# Nanobody variants against a putative ribosomal protein N-acetyltransferase

The target is a putative ribosomal protein N-acetyltransferase from Bacillales.

Target sequence: MQKFAAGNGFEAGIWHRGQLAGVIGIHYIDRVNRKTSIGYWLGESFQGMGLMTKACKACIDYLLVEQGMNRVEIRCAVENQRSRAIPERLGFTNEGTIRDAEWLYDHFVDHVVYGMLAREWKKCE

Starting nanobody (VHH), numbered sequentially rather than by an antibody scheme: EVQLLESGGGEVQPGGSLRLSCAASGFTFSSYSMHWYRQAPGKQREWVSTIWVDGNTDYAESVKGRFTISRDNAKNTLYLQMSSLRAEDTAVYYCARLTSGLVMRIVWGQGTLVTVKP

Predicted starting complex, target first:
Amino acid sequence: MQKFAAGNGFEAGIWHRGQLAGVIGIHYIDRVNRKTSIGYWLGESFQGMGLMTKACKACIDYLLVEQGMNRVEIRCAVENQRSRAIPERLGFTNEGTIRDAEWLYDHFVDHVVYGMLAREWKKCE
Amino acid sequence: EVQLLESGGGEVQPGGSLRLSCAASGFTFSSYSMHWYRQAPGKQREWVSTIWVDGNTDYAESVKGRFTISRDNAKNTLYLQMSSLRAEDTAVYYCARLTSGLVMRIVWGQGTLVTVKP
Repeated sequence: MQKFAAGNGFEAGIWHRGQLAGVIGIHYIDRVNRKTSIGYWLGESFQGMGLMTKACKACIDYLLVEQGMNRVEIRCAVENQRSRAIPERLGFTNEGTIRDAEWLYDHFVDHVVYGMLAREWKKCE
Repeated sequence: EVQLLESGGGEVQPGGSLRLSCAASGFTFSSYSMHWYRQAPGKQREWVSTIWVDGNTDYAESVKGRFTISRDNAKNTLYLQMSSLRAEDTAVYYCARLTSGLVMRIVWGQGTLVTVKP
């Protein structure tokens, strides 16, 4: 997995057999409140292979264990079951739904918020 | 409104060259990594090349050495220089950008057709 930094955040490619399978990124780091948020996109051909789960786990280890953050957030569109499966598989808490959170093309989309705390993550070791 | 408009497609002989362009508007072009994908008839859309924000480039193995991705941030334009074209390069070519919102999404252009005659 190859990583690089952008001026407003951090993004890294997710690679499979020399193909760019997806991207994972850190949306922000709030050092005062020790919280952060990650997002991801995985190409259709690479779904169902565990790639994004592994990438998210590595990113969350970095943020919660190495960088001393207390909380990682993942937001998903409510109807996107594949995106939601990742924080659910990783043991995130479903903290609720934000209604009409995003205007997408021709309609509003609800977002579900998943949260993981450092003390919860370290317990699973 | 975010727009990505590809151009430069057409018919070409094997071994020929084409340069594709993607005119971008509605966002700060220089702040985003940009990508080329392609879709051959009856196949899934596949990644071709990426130019990252830091200027580094990556290529699918099938096009490495033949295609060159570049960008002109002053003109808000992404390019794909294609050479040594082969029949398997026949596809609709799309430029793409990922959003930086809290839910990541890909934004596609409309595509431009490249046909390499057998």

All structures and outcomes here are computed predictions that no measurement has verified.

## CDR2 and CDR3 positions

The first variant carries W52I in CDR2, where the binder's tryptophan lies against the target's strand residues G13 and L20. Against the target, this variant is predicted to perform far worse than the starting sequence, which remains the working design. The model finds no reliable placement for it, so I52 has no contacts to read. Glycine has no side chain, and a broad indole ring can probably cover the surface at G13 in a way that isoleucine cannot.

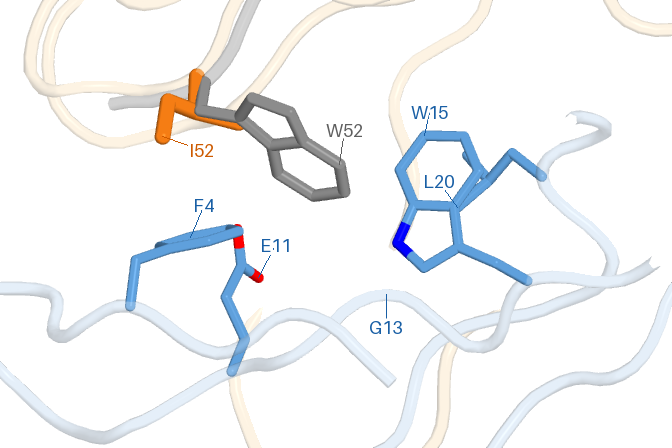
W52I is laid onto the earlier design's pose, with the old side chain in gray, the new one in orange and target residues F4, E11, G13, W15 and L20 in blue. In every panel, a dashed line is a polar contact in that particular model; the text follows the consensus of the predictions, so the two can differ.

L102P changes a CDR3 leucine that rests against the target's R75. As a result of this edit, predicted affinity increases, and L102P enters the working design. The proline keeps the contact with R75 and adds a backbone hydrogen bond to the target's H27. Its ring restricts the backbone, which may hold the loop in a shape suited to that bond.

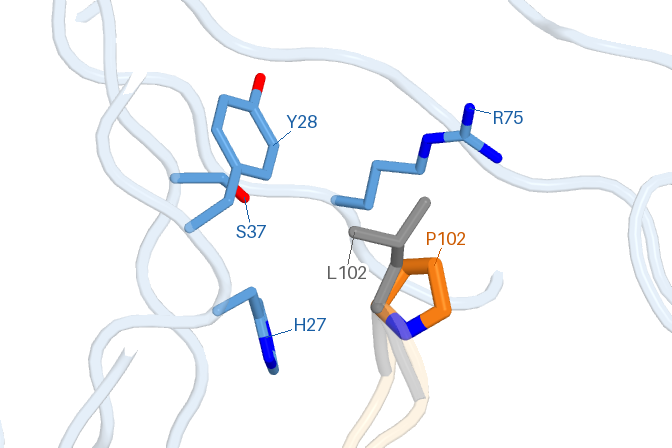
L102P is shown with target residues H27, Y28, S37 and R75.

L98S replaces a CDR3 leucine that sits against the target's V23 and W41. As far as modelled binding goes, the edit is strongly detrimental, and the leucine stays. The serine forms a hydrogen bond to W41, and the binder's M104 also comes into contact with that tryptophan. Neither gain seems to make up for removing a nonpolar side chain from a hydrophobic patch.

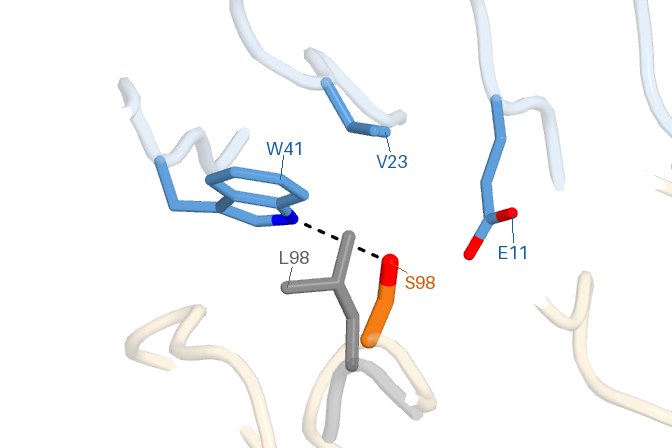
L98S is shown with target residues E11, V23 and W41.

W52N puts a small amide in place of the CDR2 ring that covers the target's G13 and L20. Were the binder to take it on, the expected result would be a large loss of binding, so W52 is kept. No dependable bound arrangement emerges. A short, polar side chain is presumably a poor substitute for a wide, mostly nonpolar face.

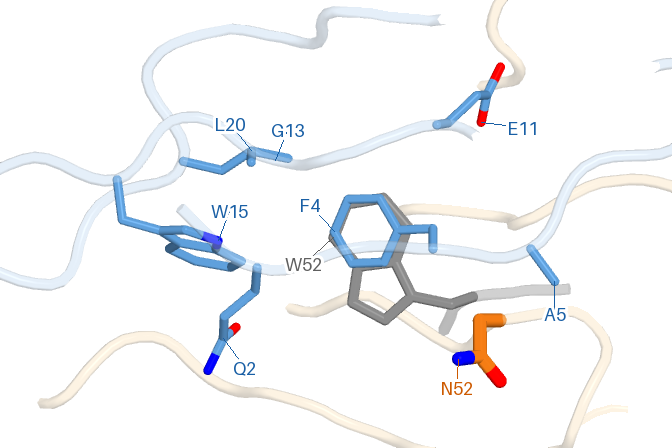
W52N is shown among target residues including F4, E11, G13, W15 and L20.

P102T edits the CDR3 proline, which touches the target's R75 and bonds to its H27 through the backbone. The prediction is that this renders the binder far less potent than the working design, and proline is retained. The variant cannot be placed on the target with confidence. Threonine is polar and branches next to the backbone, so it may favor a different loop shape from either leucine or proline.

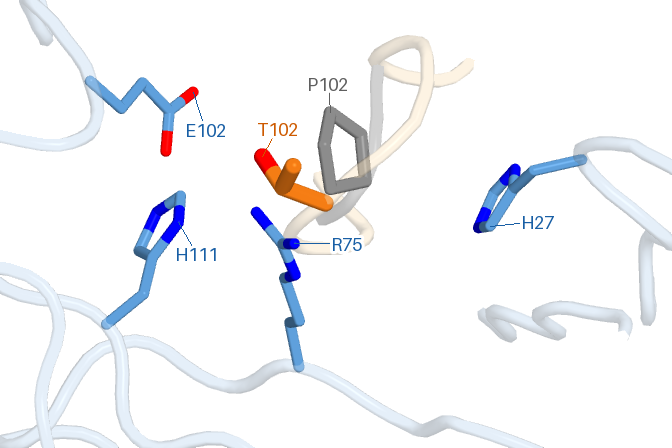
P102T is shown with target residues H27, R75, E102 and H111.

W52F swaps the tryptophan over the target's G13 and L20 for a smaller aromatic residue. The direction of predicted binding is steeply downward, and the working design is unchanged. The model settles on no trustworthy complex. Aromatic character alone appears insufficient, which points to the size or shape of the indole.

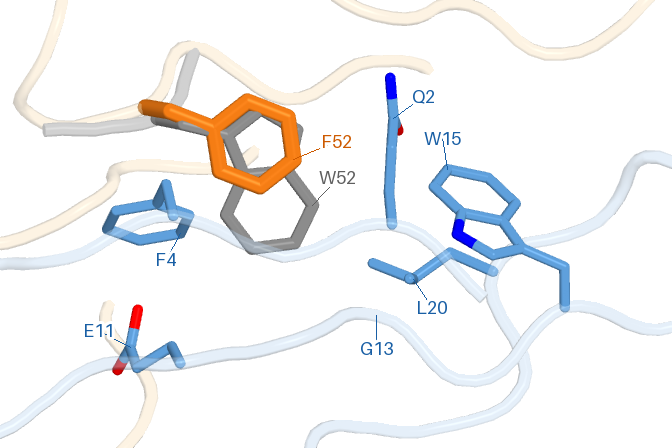
W52F is laid onto the earlier design's pose, near target residues including E11, G13, W15 and L20.

## CDR3 beside the target's H27 and E102

G101D adds an acidic side chain to a CDR3 glycine whose backbone forms a hydrogen bond with the target's H27. The variant is predicted to perform on par with the working design and is not carried forward. The aspartate only grazes H27, while the binder's M104 gains contacts with the target's V23 and W41. The lost bond and the added packing may roughly cancel.

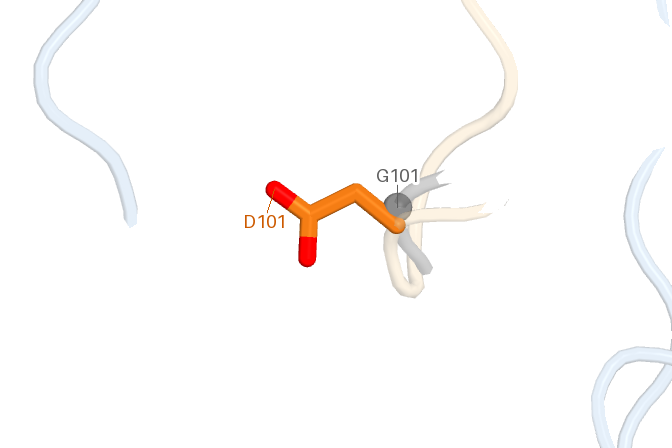
G101D is shown alone, with no target residue near enough to be drawn.

R105H alters a CDR3 arginine that forms a salt bridge with the target's E102 and leans on the target's L104. With this edit, computed affinity holds, and the working design keeps its arginine. Histidine makes a hydrogen bond to the same glutamate and still touches the leucine. A polar partner with some packing surface may therefore be enough here, even without a full positive charge.

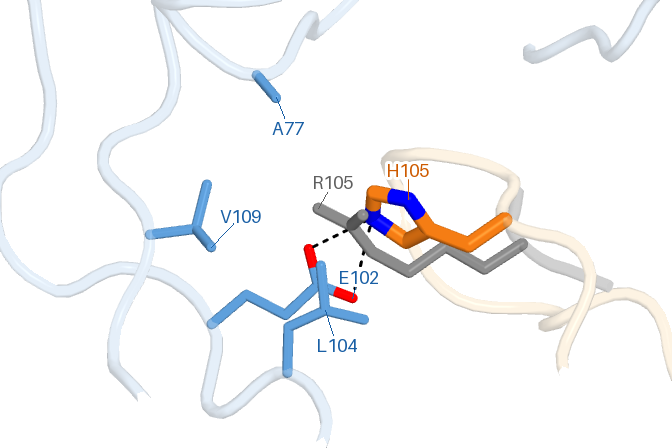
R105H is shown with target residues A77, E102, L104 and V109.

## Polar residues of CDR1 and CDR2

S33P replaces the CDR1 serine that forms a hydrogen bond with the target's E11. For predicted binding, the edit is highly detrimental, and serine stays. The model gives no convincing bound structure. Proline has neither a hydroxyl nor a backbone NH to offer the glutamate, and it may also distort the local backbone. This variant does not separate those explanations.

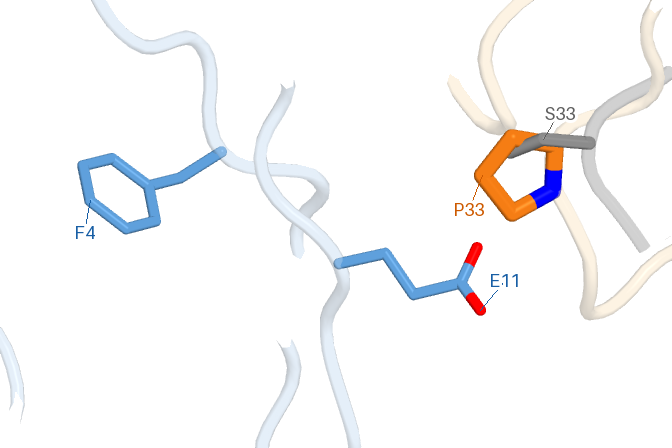
S33P is shown with target residues F4 and E11.

D58E lengthens a CDR2 aspartate that lies against the target's W15. Were the binder to adopt it, essentially no change in binding would be expected, and D58 is kept. The glutamate rests on W15 as well, suggesting that this contact tolerates an extra methylene group without profiting from it.

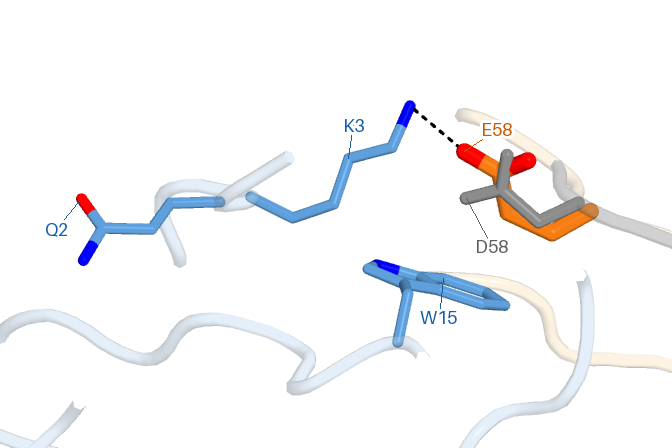
D58E is shown with target residues Q2, K3 and W15.

D54S changes a CDR2 aspartate that only brushes the target's F4. In the model, this makes the binder more potent at binding the target, and D54S joins L102P in the working design. The serine has just a marginal contact with the target's A6, so direct contacts do not explain the gain. Removing a negative charge at the rim of the interface might help, but that is conjecture.

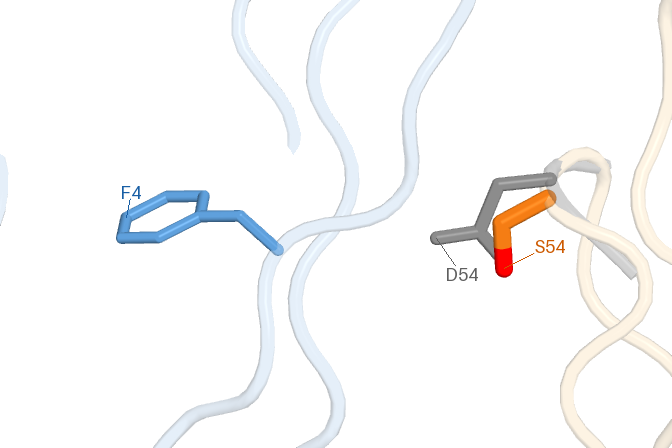
D54S is shown with target residue F4.

## Nonpolar side chains of CDR3

I106M exchanges a CDR3 isoleucine that sits against the target's W41. Predicted binding moves upward, and the working design becomes D54S/L102P/I106M. Methionine contacts the same tryptophan and gains no new partner. Its flexible, unbranched chain and polarizable sulfur may fit the aromatic face more closely.

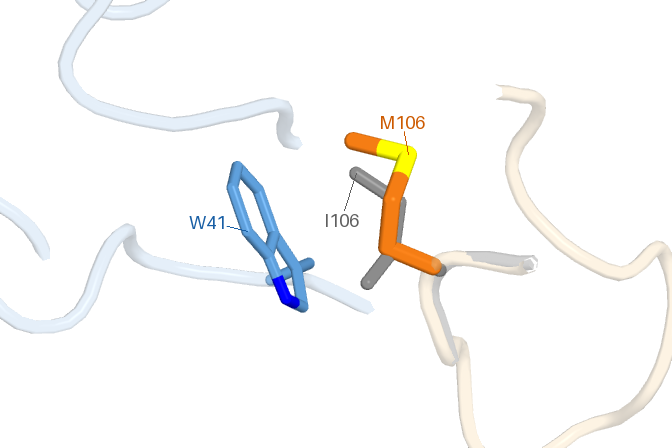
I106M is shown with target residue W41.

V103A trims a CDR3 valine nestled among the target's R75, C76 and H111. Against the target, this variant is predicted to do worse than the working design, so valine remains. Alanine still reaches C76 and H111 but loses R75. The two methyl groups that it lacks probably help to fill this site.

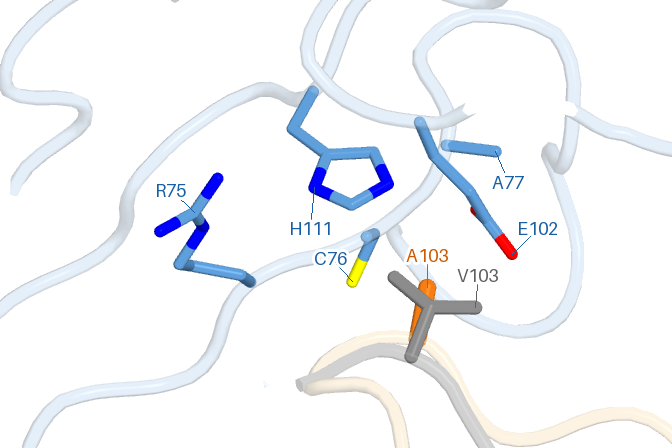
V103A is shown with target residues R75, C76, A77, E102 and H111.

M106L puts leucine in place of the methionine resting on the target's W41. As a result, modelled affinity decreases, and methionine is retained. Leucine touches W41 too, so the identity of the partner does not account for the difference. Both isoleucine and leucine fall behind methionine, consistent with a preference for an unbranched chain or for sulfur against this ring.

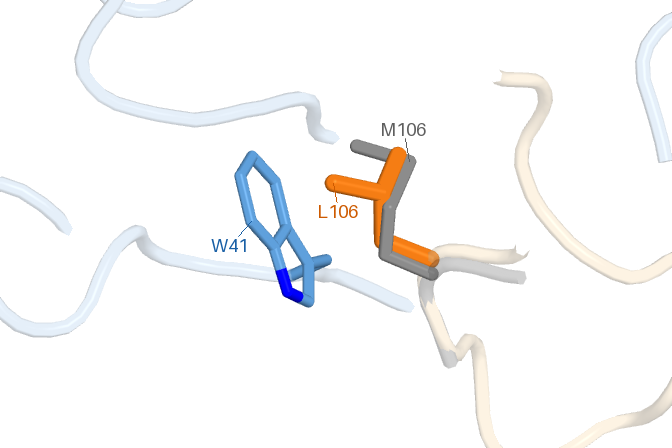
M106L is shown with target residue W41.

## Ring side chains near the target's L20

W52Y edits the CDR2 tryptophan, which in the current working design contacts the target's E11 as well as G13 and L20. Where predicted binding is concerned, the edit is severely detrimental, and W52 stays. The tyrosine lies against the target's F4 instead, and the binder's S33 loses its hydrogen bond to E11. Together with the isoleucine, asparagine and phenylalanine variants, this suggests that the full indole is needed to seat this part of the binder.

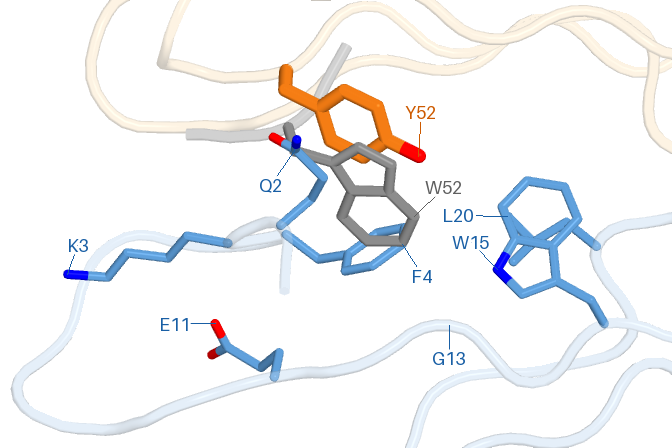
W52Y is shown among target residues including F4, E11, G13, W15 and L20.

H35F replaces a CDR1 histidine that makes only glancing contact with the target's L20. If the binder took it on, predicted binding would be about the same, so the edit is left out. Phenylalanine settles against the target's L20 and V23, while the binder's W52 loses contact with E11. The added hydrophobic contact may be offset by a small disturbance of that tryptophan.

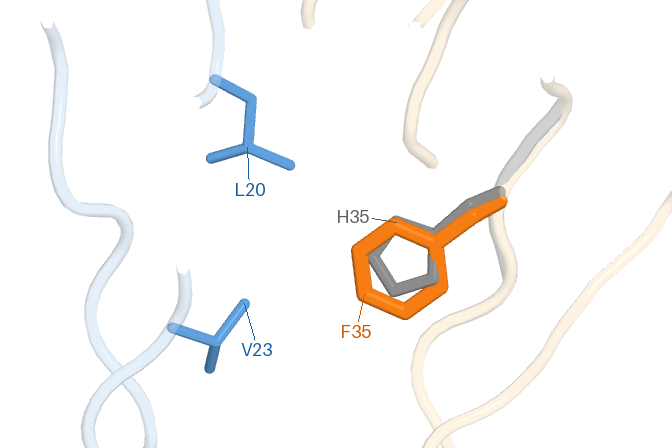
H35F is shown with target residues L20 and V23.

## The edge of CDR1 and the middle of CDR3

S31T adds a methyl group to a CDR1 serine with no persistent contact to the target. The edit is expected to leave the binder about as potent as the working design, and it is not adopted. Threonine likewise finds no lasting partner, which probably explains the tolerance. A hydrogen bond between the binder's framework Q44 and the target's S45, also present in the starting design, reappears without evident benefit.

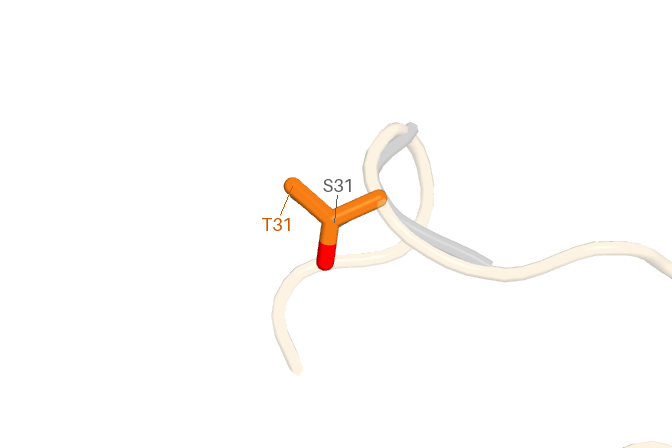
S31T is shown alone, with no target residue near enough to be drawn.

M104L changes the CDR3 methionine that lies against the target's H27, G39 and Y40. Predicted binding shows no clear movement in either direction, and methionine is kept. Leucine contacts the same residues. This site seems to accept either shape of medium-sized nonpolar side chain, whereas the same exchange at binder position 106 lowers predicted affinity.

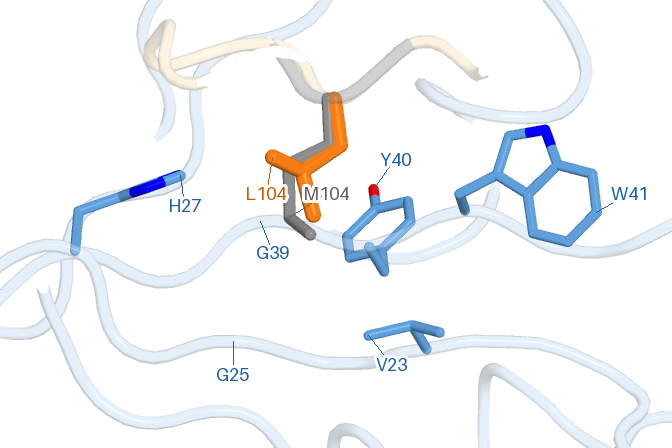
M104L is shown with target residues V23, G25, H27, G39, Y40 and W41.

## The whole interface

The best design of the series is D54S/L102P/I106M. It is predicted to bind far better than the starting nanobody, and its interface is modelled with confidence.

Final sequence: EVQLLESGGGEVQPGGSLRLSCAASGFTFSSYSMHWYRQAPGKQREWVSTIWVSGNTDYAESVKGRFTISRDNAKNTLYLQMSSLRAEDTAVYYCARLTSGPVMRMVWGQGTLVTVKP

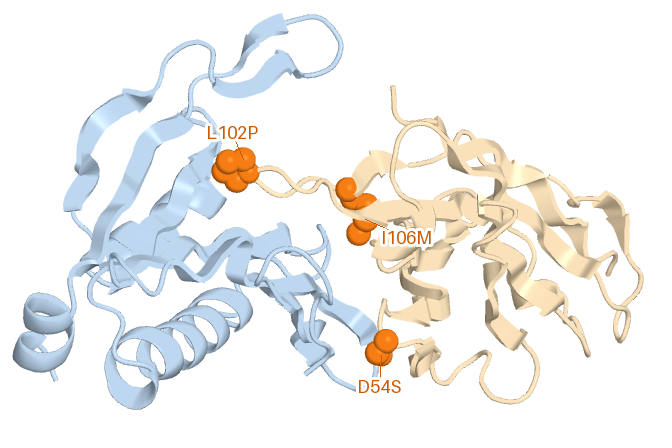
The final complex is shown with the target in pale blue, the binder in pale orange and the side chains that differ from the start as orange spheres.

The predictions favor a binder that covers the target's strand residues with nonpolar side chains, supported by a few polar links. The most demanding position tested is binder residue 52, where tryptophan covers the target's E11, G13 and L20 and even other aromatics fall far short. Serine at 33 supplies a hydrogen bond to E11. The binder's framework W47 lies on the target's W15, Q19 and L20, although no variant tests it.

In CDR3, the predictions favor leucine at 98 against the target's V23 and W41, and methionine at 106 against that same tryptophan. Proline is preferred at 102, where it meets the target's H27 and R75, and valine is preferred to alanine at 103, beside the target's R75, C76 and H111. In CDR2, serine is favored over aspartate at 54, for reasons that the contacts leave open.

Other binder positions allow some choice: methionine or leucine at 104, arginine or histidine at 105 opposite the target's E102, and either acidic residue at 58. S31T, H35F and G101D are also tolerated without a predicted gain.

The model argues against replacing W52, putting a small polar residue at 98 or 102, placing proline at 33, shrinking V103 or using a branched side chain at 106. An added contact does not by itself raise predicted affinity, so each edit is best judged together with what it displaces.